Antibody recognition of an HTH arsR-type domain-containing protein

Target, an HTH arsR-type domain-containing protein from Actinomycetes: MGHGIDTADSATTRERLEAVGTADVAATLQALATPSRLRILAHLQEGPCSVGDLAEAVGMETSACSHQLRLLRNLGLVSGERHGRSIVYALYDNHVAELLDQALHHVEHLRLGLRDTPAAVAEDAPAGP

Starting antibody Fv, numbered sequentially along each chain: VH: EVQLVQSGAEVKKPGASVKVSCKASGYTFLLAAIHWVRQAPGQGLEWIGGINPFLREAVYRRKFQGRVTMTADTSTSTVYMELSSLRSEDTAVYYCARESLEAPLDVWGQGTLVTVSS VL: DVQVTQSPSSLSASVGDRVTITCRSSQSLLDSDDDSELSWYLHKPGKAPQLLIYEISKRASGVPDRFSGSGSGTDFTLTISSLQPEDFATYYCMQHYWDEITFGQGTKVEIK

In silico complex, binder last:
């Protein structure tokens, strides 16, 4: 695996993007940039879910939800597993969950920065685990 | 403007292979699968398979398994379909079509006529 | 191994008529097989197919209001409420299940 080469300490973000594929990273982020897909991913963070239950939870027609899940699967953001006649979807891996988490934290911190002084920001404890 | 532009018509003999290209423009290539559909004279539409350029995975209809190969070149935003061991019944117009974030098979190429004759 | 069957295979109609085309899938779109979708296409000789309806009932961009889709389970319908001269064509339903696509055999709509 080429990725097994330890260059993390010496590689810039720009260099890592070129090595991984800037277009691939951009496509991943673009897939997240839709409220309906964000709601689907957020619900799956709570645990695996069938299409029918997911559609109900996020307020979508089932066929529309199925369409979004196929797109997310094609982009490596969710995985599906057949259990009999049902397909159960889950987030593809923990990196997808972490990506969602960081996006949320950023927006939350912008709200705190708009309302708090710099001293209040300095008093915040580091994010847990 | 979203476009799929296919390579030109081909005339082949039985037993040969044909490779048809489909160049995509006007959208983010990695976000959409490309499917291949053909129509033989007097027949309906027949799905051959599709390719996911992001994961570099292809799915083929069982009828074509072993005779078709689909590939994608992300640097040129182009997909290819190669069909081997051609027979007269493979004479058809071959279309590529995009499965987008919005809708399935919403944009189609202009079609490529492949004629297989002795 | 999904099969999709259209009915009728052809029909004759006059401008202004209501036209109904049905599509039956061998696999249900009910709860246990929710990972599928049904679409409708129009195809004229010498032209590429054109998307009309997706997700069972949503009209594609630019498609006139006279086209509508409905259905559930295994049975689906395309309706043209008032047939226009440009609507004489062959219509296909298409089922997308997981990674696979299956077209119906087509319904030719001809002028009476």
């Amino acid at each position: 695996m080429g990725h097994g080469i330890d260059t993390a300490d010496s590689a810039t973000t720009r260099e890592r993007l070129e090595a991984v594929g800037t277009a691939d990273v951009a496509a991943t982020l673009q897939a997240l940039a839709t409220p309906s897909r964000l709601r689907i991913l957020a619900h799956l963070q709570e645990g695996p879910c069938s299409v029918g239950d997911l559609a109900e939870a996020v307020g979508m027609e089932t066929s529309a939800c199925s369409h979004q899940l196929r797109l997310l699967r094609n982009l490596g953001l969710v995985s599906g597993e057949r259990h009999g006649r049902s397909i159960v979807y889950a987030l593809y891996d923990n990196h997808v969950a972490e990506l969602l988490d960081q996006a949320l934290h950023h927006v939350e911190h912008l709200r705190l920065g708009l309302r708090d002084t710099p001293a209040a920001v300095a008093e915040d404890a580091p994010a847990g685990p | 403007e979203v476009q799929l532009v296919q390579s030109g018509a081909e005339v082949k003999k039985p037993g040969a292979s044909v490779k048809v290209s489909c160049k995509a423009s006007g959208y983010t290539f990695l976000l959409a699968a490309i499917h291949w559909v053909r129509q033989a004279p007097g027949q309906g539409l027949e799905w051959i398979g599709g390719i996911n350029p992001f994961l570099r995975e292809a799915v083929y209809r069982r009828k074509f398994q072993g005779r078709v190969t689909m590939t994608a070149d992300t640097s040129t935003s182009t997909v290819y379909m190669e069909l081997s061991s051609l027979r007269s019944e493979d004479t058809a117009v071959y279309y590529c079509a995009r499965e987008s974030l919005e809708a399935p098979l919403d944009v189609w190429g202009q079609g490529t006529l492949v004629t297989v004759s002795s | 191994d999904v099969q999709v069957t259209q009915s009728p295979s052809s029909l004759s109609a006059s401008v202004g008529d209501r036209v109904t085309i049905t599509c039956r899938s061998s696999q249900s779109l009910l709860d246990s097989d929710d990972d599928s979708e049904l679409s409708w296409y129009l195809h004229k000789p010498g032209k590429a197919p054109q998307l009309l309806i997706y997700e069972i009932s949503k009209r594609a961009s630019g498609v006139p209001d006279r086209f509508s889709g409905s259905g559930s389970g295994t049975d689906f319908t395309l309706t043209i409420s008032s047939l226009q001269p440009e609507d004489f064509a062959t219509y296909y339903c298409m089922q997308h299940y997981w990674d696979e696509i299956t077209f119906g055999q087509g319904t030719k709509v001809e002028i009476k």

All structures and binding outcomes were computational estimates, and none was measured.

Trial 1. Heavy-chain T28→L/light-chain E55→M replaced a threonine hydrogen-bonded to target Q30 and a glutamate that touched target A64 and hydrogen-bonded to H67. The pair appeared detrimental to predicted binding, so the starting antibody remained the working design. The leucine only grazed target A26 and Q30, while the methionine lay against A64 and H67. Nonpolar contact probably failed to repay the loss of the original hydrogen bonds.

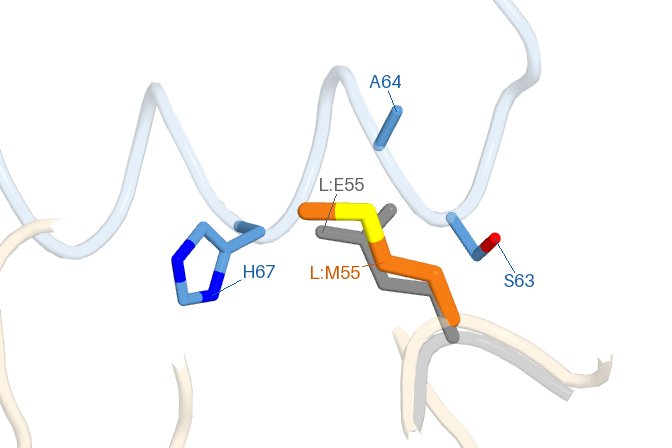
Light-chain E55→M beside target S63, A64 and H67, with the old side chain gray, the new one orange and target residues blue. Throughout, dashed lines are the polar contacts of just the one model drawn; the description keeps to bonds found in a majority of the models.

Trial 2. Light-chain S32→Y/H96→Y/D99→S changed a serine with no steady partner, a histidine hydrogen-bonded to target R70 and an aspartate salt-bridged to target R73. Carrying these mutations, the binder was predicted to attach less firmly, and they were dropped. Light-chain Y32 brushed target R85, light-chain Y96 met target R70 without a hydrogen bond, and the new serine found no partner. The lost salt bridge was one plausible cost.

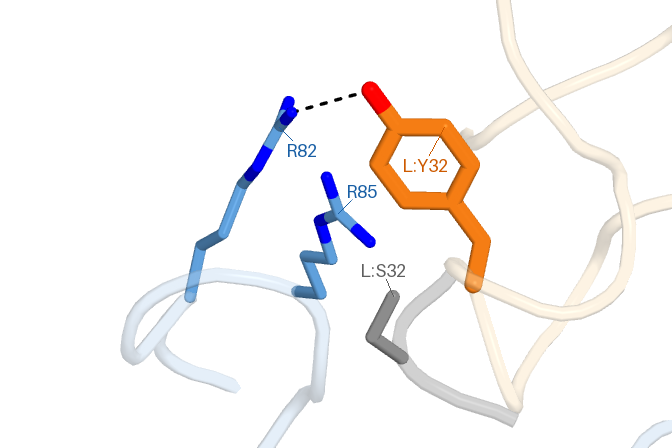
Light-chain S32→Y near target R82 and R85, with the old binder superimposed on the new pose.

Trial 3. In light-chain D33→N/H96→Y/W98→F, the aspartate had grazed target R85, the histidine had hydrogen-bonded to R70, and the tryptophan had covered R73, G80, I87 and Y89. With these mutations, the target was expected to be held more tightly, and the variant became the working design. The phenylalanine preserved the tryptophan's contacts, including a backbone hydrogen bond to target R73; the tyrosine rested on R70, and the asparagine was unengaged. These contacts did not readily explain the gain, and the same tyrosine had accompanied a loss in trial 2.

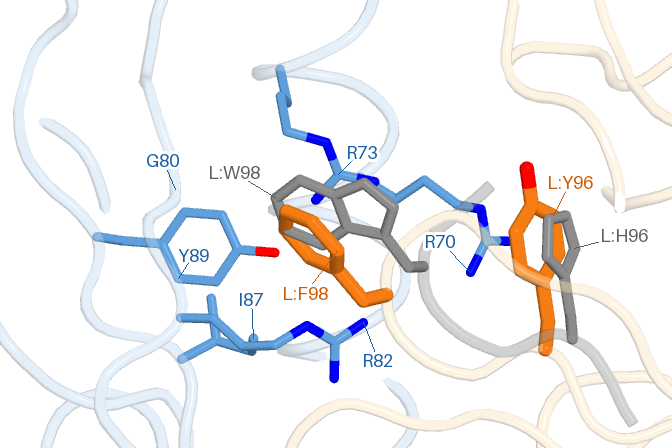
Light-chain W98→F/H96→Y among target R70, R73, G80, R82, I87 and Y89.

Trial 4. Heavy-chain P104→G/light-chain S32→F/D34→E altered a proline that skimmed target R70, an unengaged serine, and an aspartate that contacted target V51, G52 and T62, hydrogen-bonding to the G52 backbone. The set appeared detrimental to modelled binding and was discarded. The phenylalanine reached target R85; the glutamate kept T62 and made a backbone hydrogen bond to S66, but released V51 and G52. A poorer fit of the longer acid, or a loop loosened by glycine, may have contributed.

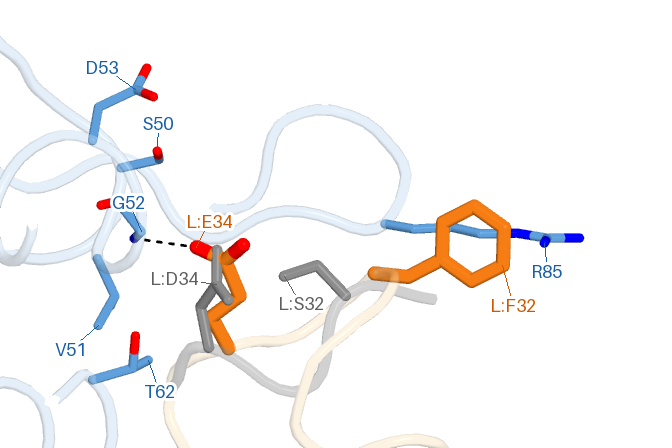
Light-chain D34→E/S32→F near target V51, G52, T62 and R85.

Trial 5. Heavy-chain L55→N/light-chain D34→T replaced a leucine lying against target N74 and G76 and the aspartate beside target V51, G52 and T62. Carrying both, the binder was predicted to attach about as firmly, and the working design stood. The asparagine made no steady contact, and the threonine only brushed target V51, T62 and S66, suggesting that neither original side chain was essential.

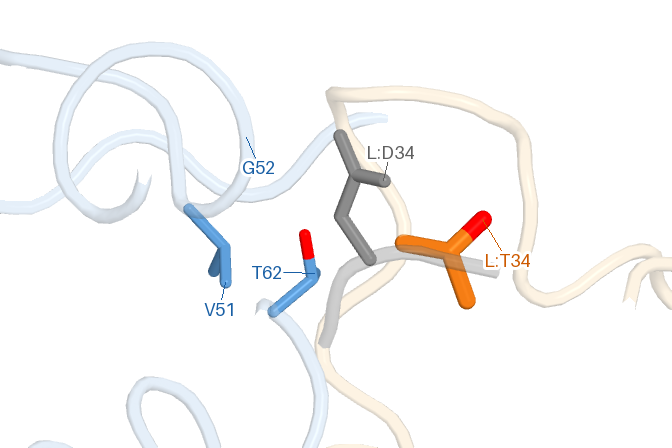
Light-chain D34→T beside target V51, G52 and T62.

Trial 6. Heavy-chain L31→Y/F54→V/light-chain F98→S involved two patches. The heavy-chain residues had shared target A27 and L75 and reached Q30 and D24, respectively; the light-chain ring had covered target R73, G80, I87 and Y89. Were these mutations adopted, the target was predicted to be held far more weakly, so they were rejected. No reliable pose emerged. Removing aromatic surface from both patches was a likely cause, though new contacts could not be assessed.

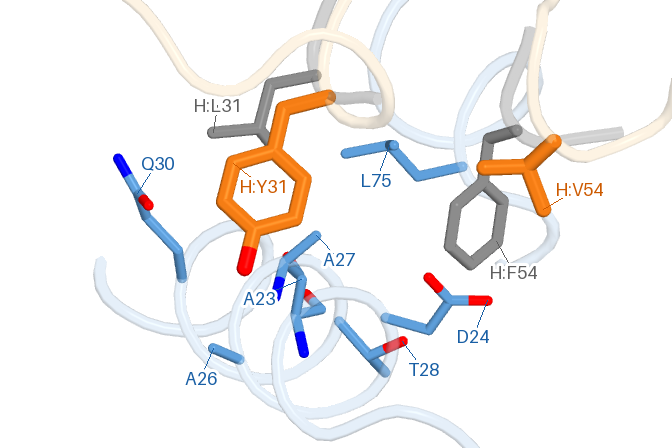
Heavy-chain L31→Y/F54→V near target D24, A27, Q30 and L75, with the variant superimposed on the earlier pose.

Trial 7. Heavy-chain F54→Y/light-chain D34→S/F98→G changed the ring on target D24, A27 and L75, the aspartate by target G52, and the ring over target R73, G80, I87 and Y89. The combination appeared severely detrimental to computed binding and was not kept. The antibody could not be placed with confidence. As in trial 6, light-chain position 98 had lost its ring, a suggestive parallel, although heavy-chain F54 had also changed both times.

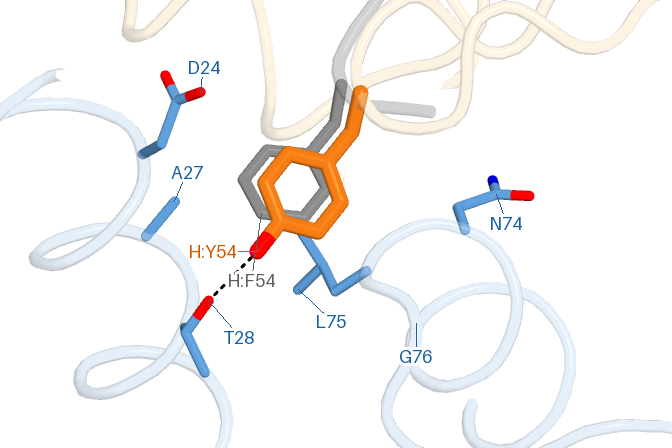
Heavy-chain F54→Y near target D24, A27, N74 and L75.

Trial 8. Light-chain Y54→S/D99→A replaced a framework tyrosine that grazed target H67 and an aspartate that by now only brushed target R73 and R82. With this pair, the binder was expected to attach far less firmly, and the working design was retained. No dependable pose was obtained, and such marginal contacts did not explain so large a loss. The tyrosine may have supported neighboring loops, or the aspartate offset the arginines' charge.

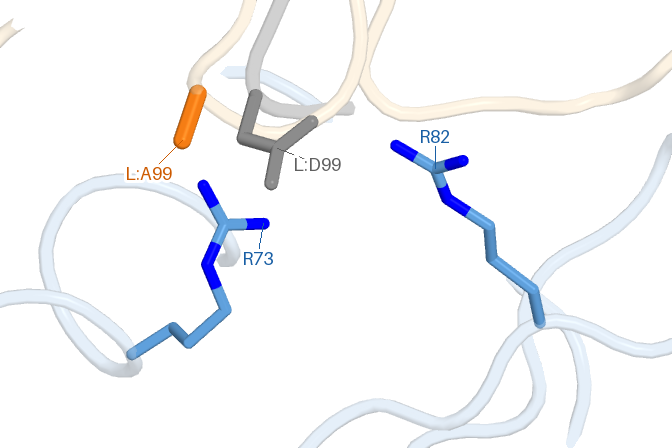
Light-chain D99→A beside target R73 and R82.

Trial 9. Heavy-chain L30→I/E99→M/light-chain S36→K altered a leucine on target A23 and D24, a glutamate salt-bridged to R70, and a serine whose backbone hydrogen-bonded to S66. Were the set adopted, the modelled target would be held about equally tightly; it was not carried forward. The pose shifted, placing the isoleucine against target D24 and L75 and leaving the methionine and lysine unengaged. New hydrogen bonds elsewhere, to target N74 and I87, may have compensated.

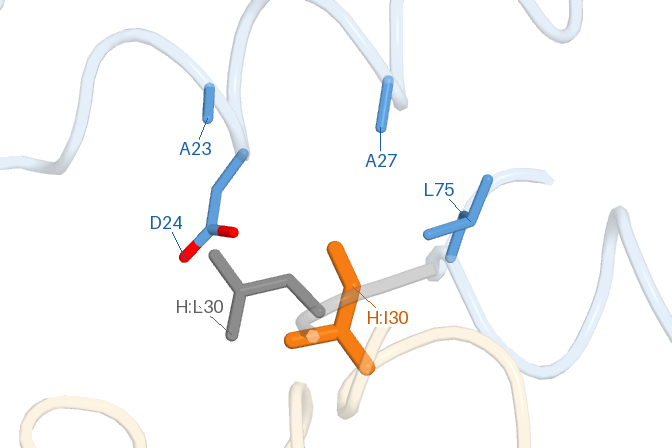
Heavy-chain L30→I near target A23, D24, A27 and L75.

Trial 10. Heavy-chain L101→F/light-chain E37→D replaced a leucine touching only target L71 and a glutamate that met H67 and paired with R70. The mutations appeared beneficial to predicted binding and entered the working design. The phenylalanine nestled among target A31, R37, L71, L72 and L75, its backbone hydrogen-bonded to Q68. The aspartate kept the salt bridge and touched target S63. Fuller occupation of a largely nonpolar helical patch probably helped, although neither mutation was tested alone.

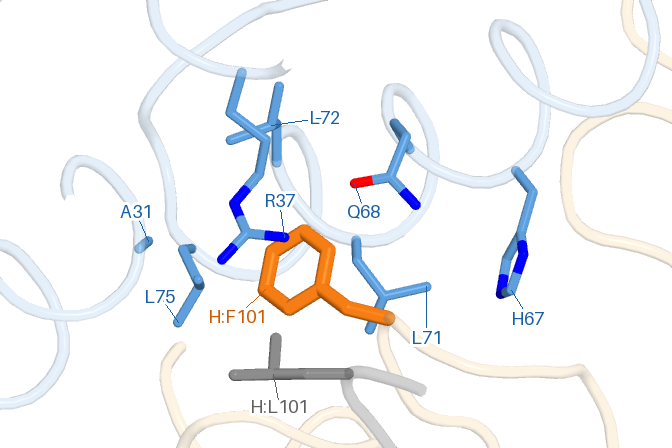
Heavy-chain L101→F among target A31, R37, Q68, L71, L72 and L75.

Trial 11. Heavy-chain A33→Y/S100→W/light-chain Y96→V changed an alanine grazing target N74, a serine whose backbone hydrogen-bonded to H67, and the tyrosine on R70. So mutated, the binder was predicted to attach far less firmly, and the variant was discarded. In a shifted pose, the new tyrosine met target N74, the tryptophan skimmed R70 and the valine had no partner. Heavy-chain L31 left target A27 and Q30, suggesting that the added bulk had displaced the antibody.

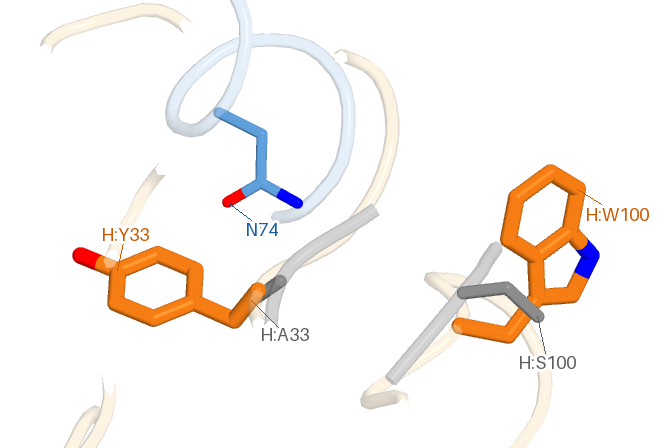
Heavy-chain A33→Y/S100→W with target N74, the old binder superimposed on the new pose.

Trial 12. Heavy-chain F101→K/light-chain Y96→K replaced the ring in the patch around target L71 and the ring against target R70. Were both adopted, the target was expected to be held far more weakly, and neither was kept. The heavy-chain lysine touched target H67 and L71 and made a backbone hydrogen bond to R70, but lay near R37. The light-chain lysine approached target R70 and R73. Repulsion from these arginines probably compounded the loss of aromatic packing.

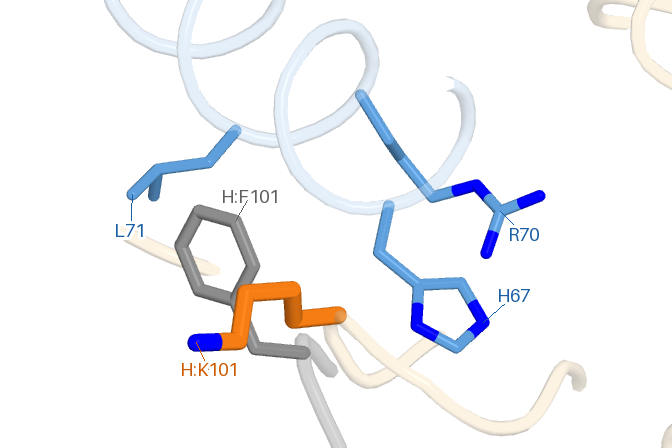
Heavy-chain F101→K near target H67, R70 and L71, with the old binder superimposed on the new pose.

Trial 13. Heavy-chain F101→E/P104→T/light-chain D34→E changed the same heavy-chain ring, a proline now skimming target H67 and an aspartate now only grazing V51. The set appeared detrimental to modelled binding and was dropped. The heavy-chain glutamate merely brushed target H67 and R70, the threonine was unengaged, and the light-chain glutamate touched target R85. Despite the nearby arginines, an acid seemed a poor substitute for a ring among leucines.

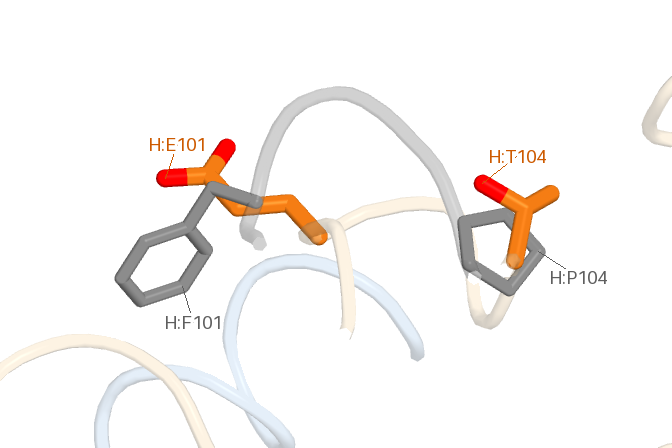
Heavy-chain F101→E/P104→T, with the old binder superimposed on the new pose and no target residue near enough to draw.

Trial 14. Heavy-chain L31→F/E102→H/light-chain Y96→Q altered a leucine on target A27, Q30 and L75, a glutamate grazing H67, and the tyrosine on R70. Carrying these mutations, the binder was computed to attach far less firmly, and the working design stood. The phenylalanine missed target L75, although the histidine backbone hydrogen-bonded to H67 and the glutamine to R70. Disturbance elsewhere may have outweighed those bonds: heavy-chain F101 lost target L72, and light-chain F98 lost its hydrogen bond to target R73.

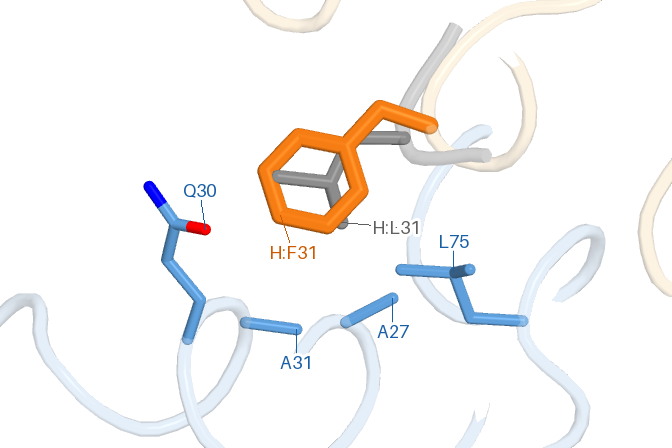
Heavy-chain L31→F beside target A27, Q30, A31 and L75.

Trial 15. Heavy-chain F101→L/light-chain S32→D returned the ring spanning target A31, R37, L71, L72 and L75 to leucine and replaced an unengaged serine. Were this pair adopted, the target was predicted to be held far more weakly, so it was rejected. The leucine retained only target L71, while the aspartate brushed S50, V51 and G52. The shrunken contact supported the reading of trial 10, though the added charge could also have mattered.

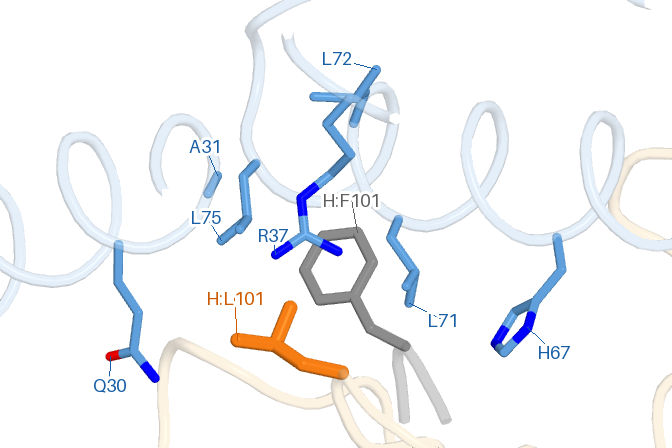
Heavy-chain F101→L among target A31, R37, L71, L72 and L75.

Trial 16. Heavy-chain N52→S/S100→T changed an asparagine hydrogen-bonded to the backbone of target N74 and a serine whose own backbone bonded to target H67. The pair appeared beneficial to predicted binding and joined the working design. Both hydrogen bonds persisted. Packing was added between heavy-chain F101 and target Q68, light-chain E55 and target H67, and light-chain I56 and target S63, while light-chain S36 lost its bond to target S66. These conservative changes perhaps let the surrounding loops settle closer.

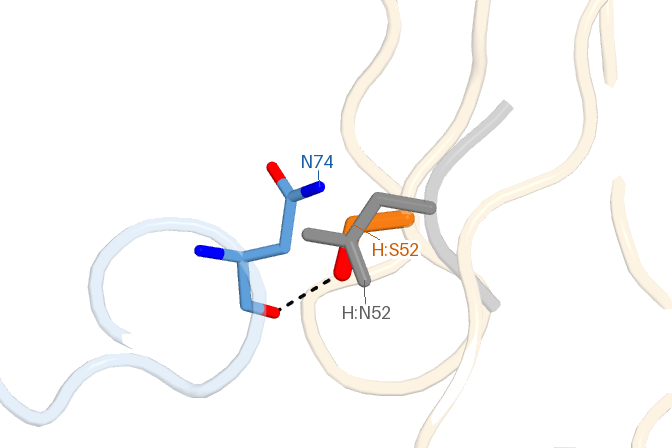
Heavy-chain N52→S beside target N74.

The best design overall combined heavy-chain N52→S/S100→T/L101→F with light-chain D33→N/E37→D/H96→Y/W98→F. Its interface was modelled with confidence, and its predicted binding far surpassed that of the starting antibody.

Final sequences: VH: EVQLVQSGAEVKKPGASVKVSCKASGYTFLLAAIHWVRQAPGQGLEWIGGISPFLREAVYRRKFQGRVTMTADTSTSTVYMELSSLRSEDTAVYYCARETFEAPLDVWGQGTLVTVSS VL: DVQVTQSPSSLSASVGDRVTITCRSSQSLLDSNDDSDLSWYLHKPGKAPQLLIYEISKRASGVPDRFSGSGSGTDFTLTISSLQPEDFATYYCMQYYFDEITFGQGTKVEIK

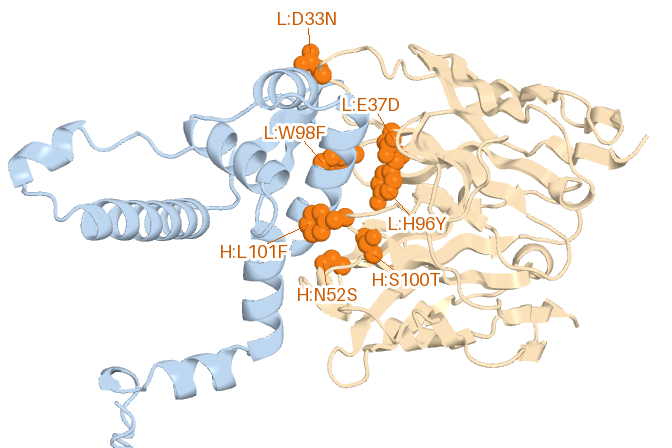
The whole final complex, with the target pale blue, the binder pale orange and side chains that differ from the start as orange spheres.

The predictions favored hydrophobic packing on the target's helices, most clearly phenylalanine at heavy-chain 101 against target A31, L71, L72 and L75, with heavy-chain L30, L31 and F54 covering the adjoining surface. They also favored aromatic rings at light-chain 96, against target R70, and light-chain 98, across target R73, I87 and Y89. Acids complemented these arginines: light-chain D37 and heavy-chain E99 paired with target R70, and light-chain D35 with target R73, although the heavy-chain acid seemed replaceable. Small polar residues suited heavy-chain 52 and 100.

The predictions disfavored lysines near the target's arginines, loss of the aromatic rings, added bulk at heavy-chain 31, 33 and 100, and replacement of light-chain Y54, E55 or D99. Because every trial combined mutations, each of these preferences remained an inference.